# A minibinder on the strand edge of a putative endonuclease domain

The surface this binder covers has two parts: a β-strand whose backbone is open for pairing, and a neighboring helix, with aromatic and aliphatic side chains lying between them. It belongs to a putative restriction endonuclease domain-containing protein from *Candidatus* Venteria ishoeyi. Every structure and binding effect described here is computed, not measured.

The target: MSTQKKLLYTPAMYLELERKASERSEFVGGELFAMAGASRRHNTLTSNLVIELGVRLKNSDCQVYSSDMRVKFSEQGNFVYPDVVLACEPQQFDDKNLDNLCNPMLIIEVLSPSTESYDRGYKFSMYQRLPSVQHYILVSQDRLQIEYYQRKTDKQWLLTVLNKADDCLLIESLNINIVLQDIYAKVDLD

The starting binder, 94 residues long: GLEILVIIVPLSEAPDSPDDYVEIRLDPEDPSYAVLAVYLGLEEEPYPEILISRSRAAEAADRLVEIVEASAELGRPEAAEELRRYLAEVAREQ

This is the structural model for those sequences.
């Protein structure tokens, strides 16, 4: 008696479809996950982060990307669109299309109410396996709070929780210091 | 004050000798930090290991449980709630 597994999407099939798609989907574990539209709070936080990082990095070897930069995890063939991505020279892409970044340095996700805890935990688990990722940052849209995971070793991360308006997101290796009040500017928190 | 040595949360139904478990302890070099470490099978080193300020462990508990759930299959339905409870206990300072 033979057991036939159902075929899931391959990375090549995903990319062929995704490059032609009118709407974006992430590809994790052989499965597609359609991306939902973002709230006003989500959009405001993402914009603030891109601005605050961009002005501080304009004369450096590092470049900030917004949520349209696809990130590839080479071993598993997973593809995601983080809300904010920072990559530093030399930047690595998997082919001449320059649309799949392989070596992000910093990743920021703005948490949504619809985000399942498994998907967020799974993304961190995958990002920790990518040696280029030194900084993983989770930004709440429901309250003033940032969770900053800073890589110390291949397997050890320091978690810092920031939750006061005068707290600072301090990324010393990049000479970045951003007060939370600026990250949350114009974000209407109830 | 109270001393928290080591808390073991088994992730499987083999409670006497769990192959997969989470260790929650204080950092021996700086007890103001807590350590959550995921051990899988017979591996000698954890993967991952998260350091967090002890006073913040309760606030981060949901995210830490998400990391554990992504790192290992939870074969015990109560494991996630146990992790949250112990992280809250570690956060209470003495």
């Amino acid at each position: 008696m033979s057991t036939q597994k159902k075929l899931l999407y391959t990375p090549a099939m995903y990319l062929e479809l995704e490059r032609k798609a009118s709407e974006r989907s992430e590809f994790v574990g052989g499965e597609l996950f359609a991306m939902a539209g973002a709230s006003r709070r989500h959009n405001t936080l993402t914009s603030n982060l891109v601005i605050e990082l961009g002005v501080r990095l304009k004369n450096s070897d590092c470049q900030v990307y917004s949520s349209d930069m696809r990130v590839k995890f080479s071993e598993q063939g997973n593809f995601v669109y983080p809300d904010v991505v920072l990559a530093c020279e030399p930047q690595q892409f998997d082919d001449k299309n320059l649309d799949n970044l392989c070596n992000p340095m910093l990743i920021i996700e703005v948490l949504s109410p619809s985000t399942e805890s498994y998907d967020r935990g799974y993304k961190f688990s995958m990002y920790q396996r990518l040696p280029s990722v030194q900084h993983y940052i989770l930004v709440s849209q429901d309250r003033l709070q940032i969770e900053y995971y800073q890589r110390k070793t291949d397997k050890q991360w320091l978690l810092t929780v920031l939750n006061k308006a005068d707290d600072c997101l301090l990324i010393e290796s990049l000479n970045i210091n951003i007060v939370l009040q600026d990250i949350y500017a114009k974000v209407d928190l109830d | 004050g109270l001393e928290i040595l080591v808390i073991i949360v088994p992730l499987s139904e083999a409670p006497d000798s769990p192959d997969d478990y989470v260790e929650i302890r204080l950092d021996p070099e700086d007890p103001s930090y807590a350590v959550l470490a995921v051990y899988l099978g017979l591996e000698e080193e954890p993967y991952p290991e998260i350091l967090i300020s002890r006073s913040r462990a309760a606030e981060a508990a949901d995210r830490l449980v998400e990391i554990v759930e992504a790192s290992a299959e939870l074969g015990r339905p109560e494991a996630a709630e146990e992790l949250r409870r112990y992280l809250a206990e570690v956060a209470r300072e003495q």

Residues numbered above 100 are always the target's, and the rest are the binder's. The binder's fourth strand pairs with target K155, W157 and L159, while its first helix lies across S117, F124, E147 and Y149. Each round makes substitutions in the template, the best design so far, and is compared with it.

## The paired strand and its flanks

Would R56Q strengthen the predicted grip? No, it weakens it greatly. R56, on the binder's helix, rests against target V161. With the shorter, uncharged glutamine, the binder has no reliable pose, a bigger effect than that one contact explains.

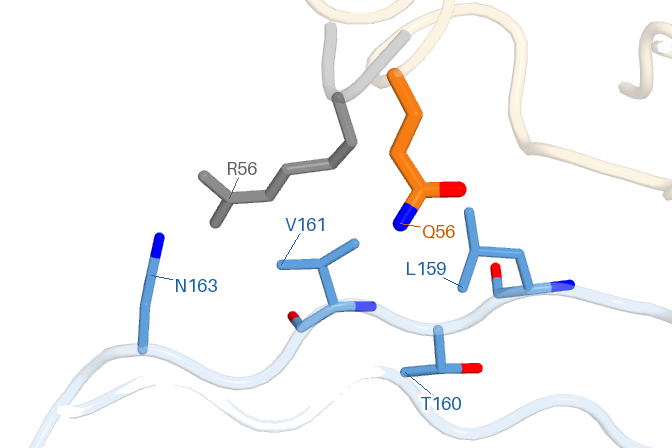
R56Q near target L159, T160, V161 and N163, with the old side chain gray, the new one orange and target residues blue. In every panel, a dashed line is a polar contact in that particular model; some don't hold up in repeat predictions, and the text doesn't count them.

What is the verdict on L51V? Strongly detrimental, by prediction. L51 hydrogen-bonds through its backbone to target W157 and L159 and lays its side chain on Q156 and L158. Valine generally suits strands, yet here no convincing complex forms, and the contacts do not say why.

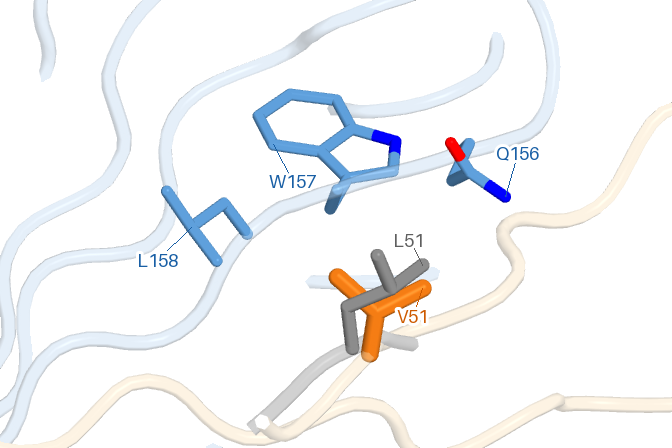
L51V beside target Q156, W157 and L158.

Would L51V, R56L and R63Q together count as affinity maturation? No, predicted affinity erodes sharply. Besides changing the contacts with target L158 and V161, this removes the helix arginine that forms a salt bridge with E147. No dependable pose remains to show which change matters.

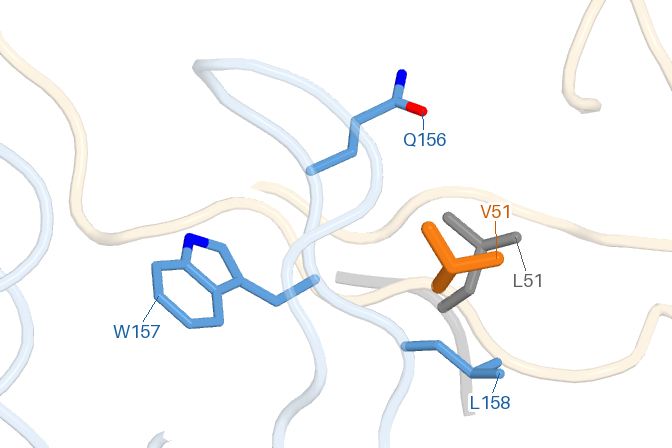
L51V with target Q156, W157 and L158.

Which is predicted to bind more tightly, the template or a variant with E45Q, Y47F and E66D? The template does. Loop residue 45 loses its salt bridge to target K155, and strand residue 47 moves from Q128, R129 and K155 to G121 and S125. On the helix, D66 pairs with R120 but sits near the like charge of E116. The whole pose shifts, so the blame is hard to assign.

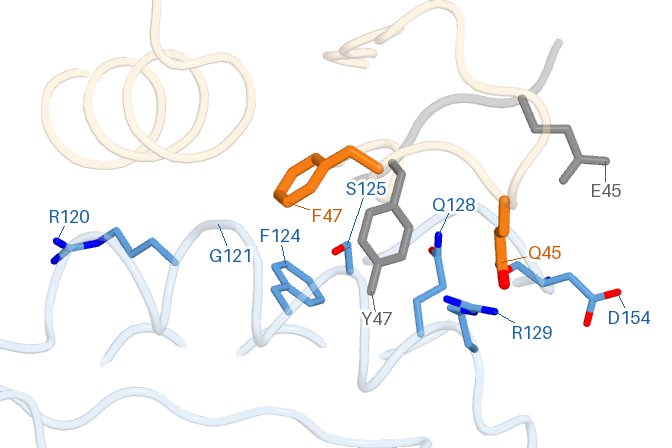
Y47F and E45Q near target G121, S125, Q128 and R129, with the old binder laid onto the new pose.

Would P46S, L51N, S53N and E59Q tighten or loosen the modelled grip? Loosen it badly, leaving no trustworthy pose. P46, S53 and E59 only graze the target, whereas L51 is central to the paired strand. Polar asparagine, a poor strand former, is a plausible culprit there, though it is not tested alone.

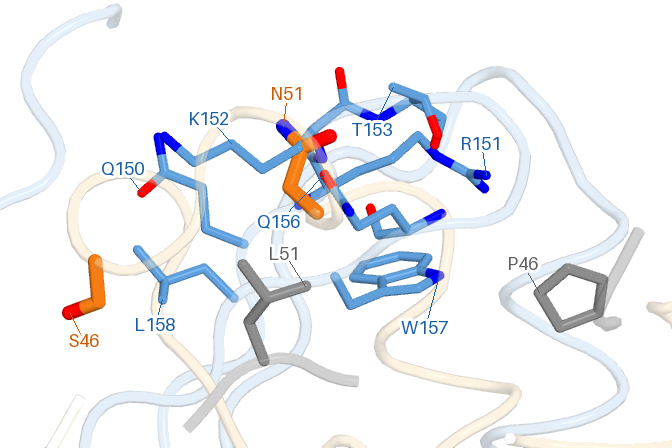
L51N and P46S near target K152, Q156, W157 and L158, with the variant laid onto the earlier pose.

## Where the helix and strand meet the target's sheet

Would R63Q alone strengthen the predicted grip? Yes, and it becomes the template. Arginine lay against target L111 and formed a salt bridge with E147. Glutamine still touches E147, reaches V161 and hydrogen-bonds to Q145. The binder resettles, bringing P48 onto F124 and S125 and I50 onto Y149, while E45 lets go of K155. A smaller, neutral residue may allow a fit worth more than the lost charge pairs.

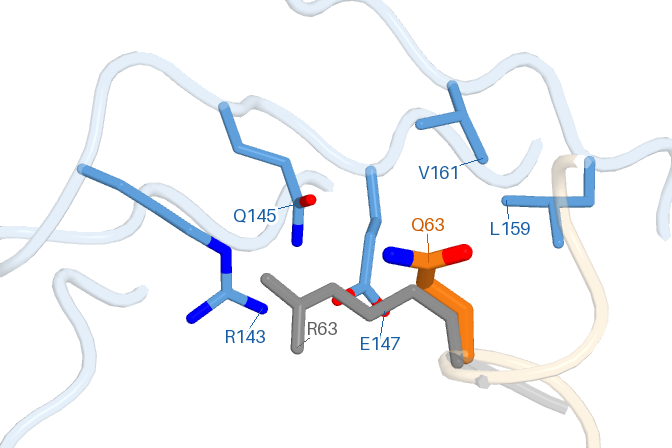
R63Q among target Q145, E147 and V161, with the old binder laid onto the new pose.

How do E45Q, P48D, E49S and E66L fare together? The predicted effect is severely detrimental, with no settled pose. In the template, E45 touches target R129, P48 rests on F124, S125 and Q128, E49 hydrogen-bonds to Q156, and E66 pairs with R120. Placing a charge beside F124 or removing the partner of R120 could each be costly.

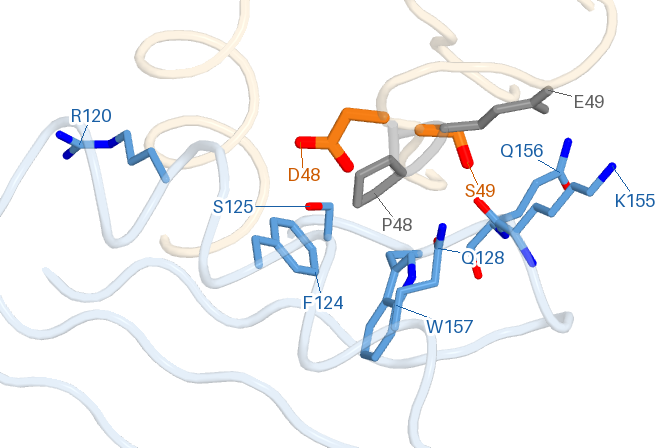
E49S and P48D near target F124, Q128 and Q156, with the variant laid onto the earlier pose.

Would E49R, I52V and Q63D mature the computed affinity? No, it falls steeply, and the binder finds no credible position. The set puts a positive charge near target K155, trims the side chain touching L159 and brings an acid next to E147. Repulsion is a reasonable but unproven explanation.

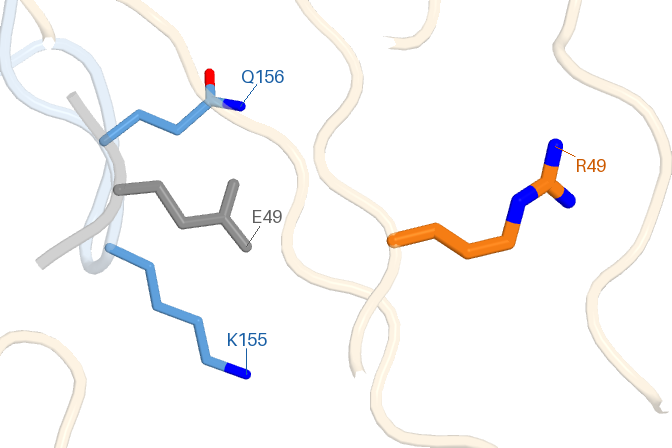
E49R beside target K155 and Q156, with the variant laid onto the earlier pose.

Between the template and a variant with P48T, L51V and R56Q, which is predicted to hold tighter? The variant, which is carried forward. Where proline only rested against the target, T48 hydrogen-bonds to Q128 and the backbone of K155. V51 keeps the strand pairing and touches Q156 as well as L158. R56 had no lasting contact in this template, but Q56 bonds to the backbone of V161. Nearby, E59 gains a hydrogen bond to N163, while Q63 trades Q145 and V161 for R120.

L51V and R56Q each did badly alone in the starting design, so their effect apparently depends on context, perhaps on T48, Q63 or both.

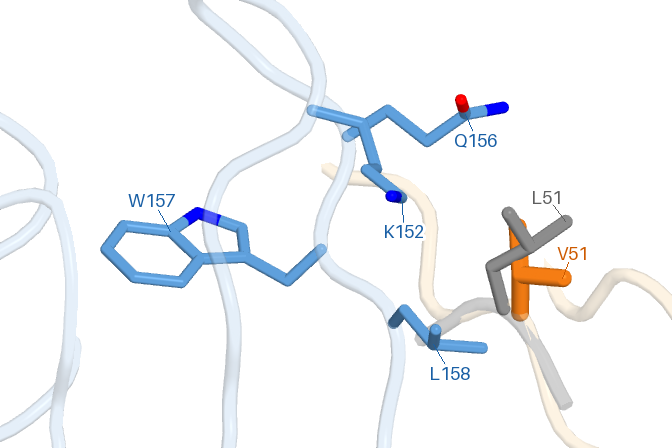
L51V next to target K152, Q156, W157 and L158.

Would Y47D, I50V, V51T and I52V tighten or loosen the predicted hold? Loosen it dramatically. Y47 had hydrogen-bonded to target S125, I50 and I52 covered F124 and L159, and V51 paired with the target strand. The pose shifts and none of these positions keeps a stable contact, suggesting that the strand cannot spare so much nonpolar surface at once.

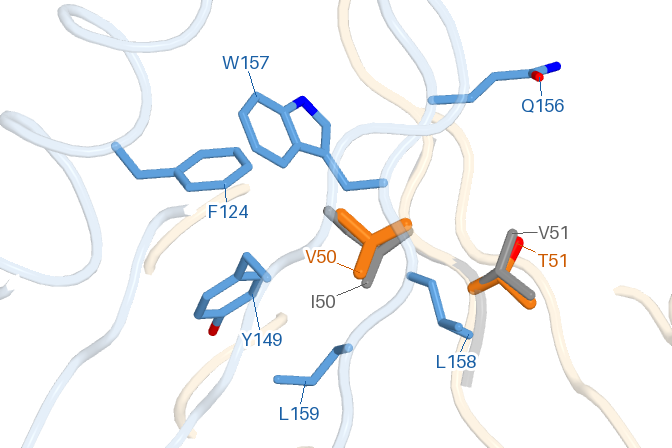
V51T and I50V near target F124, W157, L158 and L159.

## The helix face and the aromatic patch

Would G41D, Q63M, I67V and A70G strengthen modelled binding? Yes, and they join the template. M63 keeps glutamine's contacts with target R120 and E147 and adds V161, as suits a flexible, nonpolar chain. V67 still meets F124 and Y149, G70 only skims G121, and loop residue 41 stays clear of the target. I50 now reaches W157 and L64 reaches L159. Smaller side chains may let the helix nestle closer, but no single substitution can claim the gain.

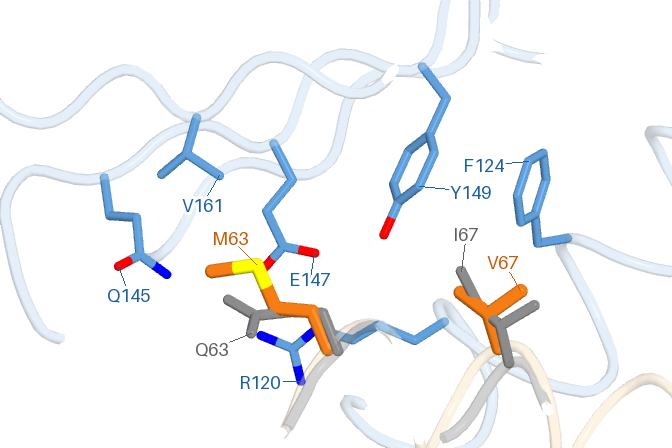
Q63M and I67V among target R120, F124, E147, Y149 and V161.

What is the verdict on Y47L, V51L, I52T and V67D? Heavily detrimental in the prediction, with no reliable pose. Leucine cannot make the hydrogen bonds of Y47 to target S125 and R129, although at 51 it merely restores the original residue. T52 adds polarity against L159, and D67 puts a charge against F124 and Y149, probably the harshest change.

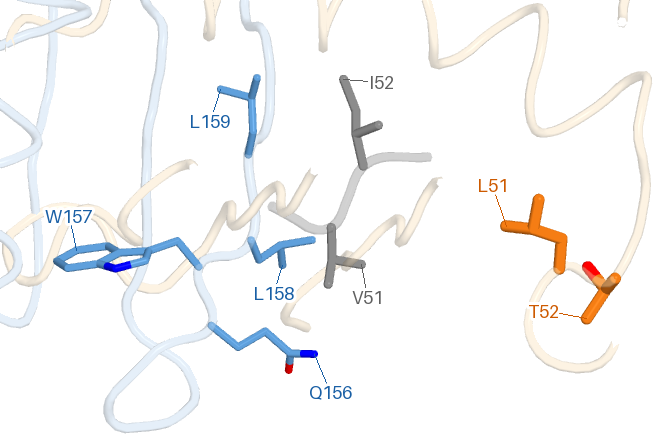
V51L and I52T near target Q156, W157, L158 and L159, with the variant laid onto the earlier pose.

## The polar rim and the loops

Would Y33F, E59M and E66T be expected to mature affinity? No, they are predicted to erode it greatly. F33, on the binder's third strand, touches target L158 just as tyrosine did. M59 swaps the hydrogen bond to N163 for contact with V161. T66 still touches R120 but loses the salt bridge and the hydrogen bond to S117. These polar losses seem the likeliest cause.

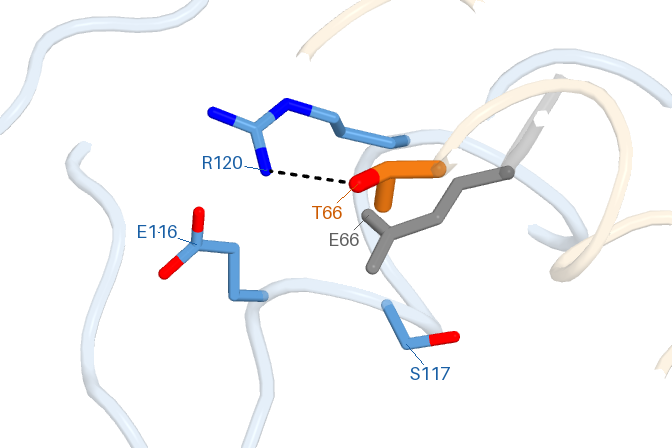
E66T beside target E116, S117 and R120.

Which is predicted to bind better, the D20N variant or the template? They look equivalent, so the template stays. Neither side chain at this loop position makes lasting contact with the target, which probably leaves its charge unimportant.

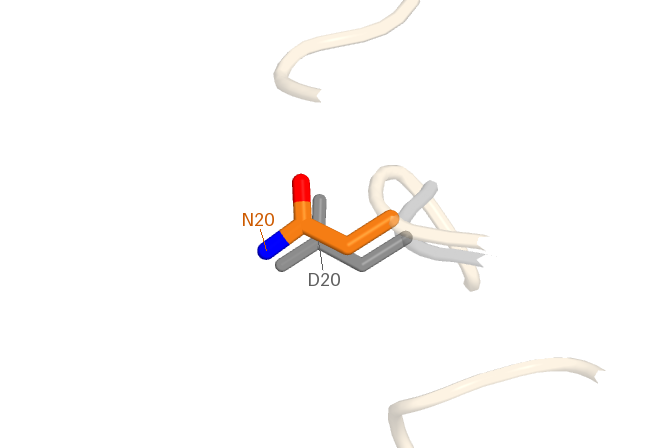
D20N, with no target residue close enough to draw.

Would G75S tighten or loosen the computed grip? Loosen it considerably. This loop residue has no stable target contact before or after, so contacts cannot explain why the pose shifts. Glycine may permit a backbone turn that serine strains.

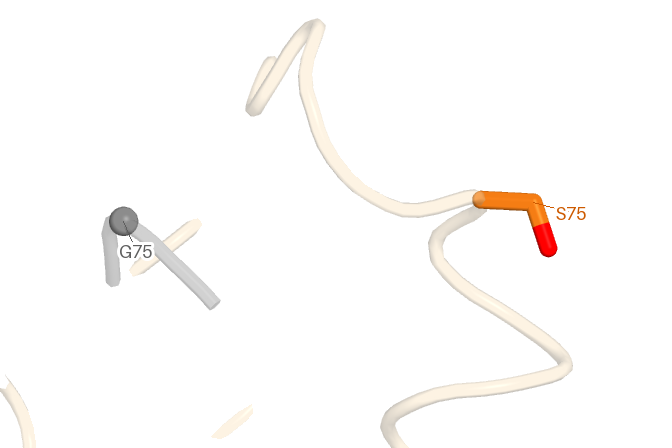
G75S, with the old binder laid onto the new pose and no target residue close enough to draw.

Would E66D on its own strengthen predicted binding? No, binding stays roughly where it was, and E66 is kept. The shorter acid preserves both the hydrogen bond to target S117 and the salt bridge to R120, though I50 loses touch with W157. The carboxylate appears to matter more than its reach.

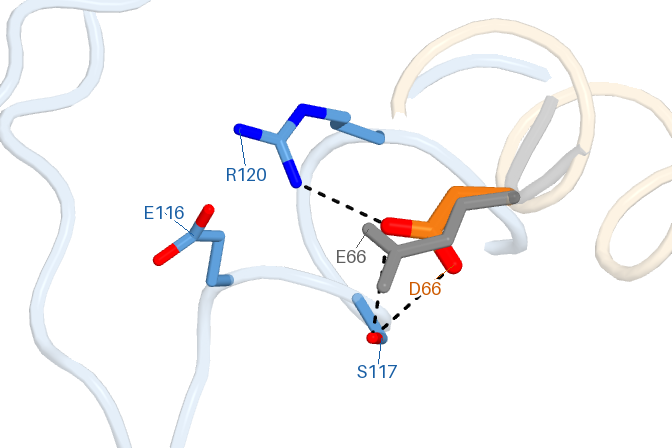
E66D beside target E116, S117 and R120.

How do P46K, E59K, L64R and E66R fare? They are predicted to be very detrimental, and the binder adopts a different pose. K46 loses proline's faint contact with target K155, R64 leaves L159, and R66 gives up the salt bridge to R120, which it would be expected to repel. K59 finds a salt bridge with D167 and the backbone of V161, evidently too little to compensate.

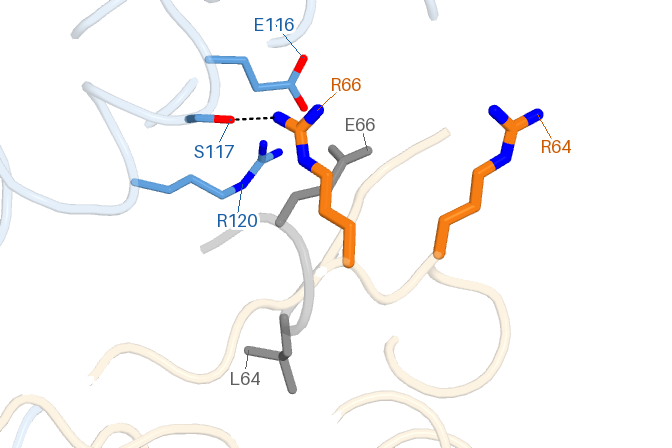
E66R and L64R near target E116, S117 and R120, with the old binder laid onto the new pose.

## What this target wants from a binder

The best design carries G41D, P48T, L51V, R56Q, R63M (by way of glutamine), I67V and A70G. Its modelled interface is confident, and its predicted binding is far better than the starting binder's.

Its sequence: GLEILVIIVPLSEAPDSPDDYVEIRLDPEDPSYAVLAVYLDLEEEPYTEIVISRSQAAEAADMLVEVVEGSAELGRPEAAEELRRYLAEVAREQ

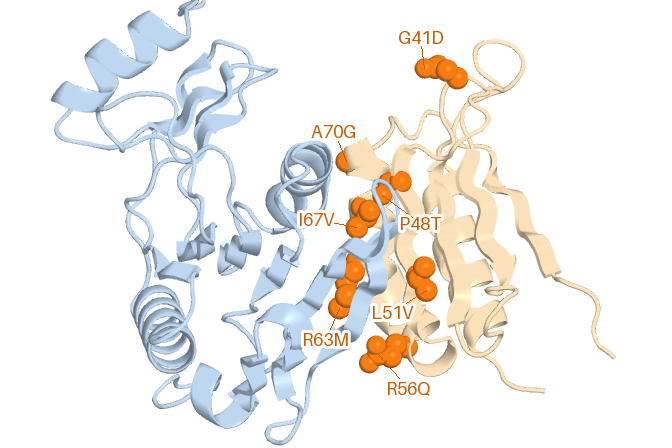
The final complex, with the target pale blue, the binder pale orange and side chains that differ from the start as orange spheres.

The predictions favor a binder strand that pairs, through the backbone of positions 49 and 51, with target K155, W157 and L159. Around it they favor nonpolar side chains: I50 and V67 on the aromatic patch of F124, W157 and Y149, I52 and L64 on L159, and Y33 and V51 on L158. At 63, beside E147 and V161, glutamine does better than arginine, and methionine serves in the best design.

At the rim they favor hydrogen-bonding groups: Y47 for target S125 and R129, T48 for Q128, E49 for Q156, Q56 for the V161 backbone and E59 for N163. Position 66 appears to need an acid, of either length, for S117 and R120.

They disfavor replacing G75 with serine and, on the evidence of combined substitutions only, putting charges on the nonpolar patch, thinning the strand's side chains or placing like charges opposite R120, E147 or K155. Positions 51 and 56 add a caution: a substitution predicted to hurt in one template can be part of an improvement in another.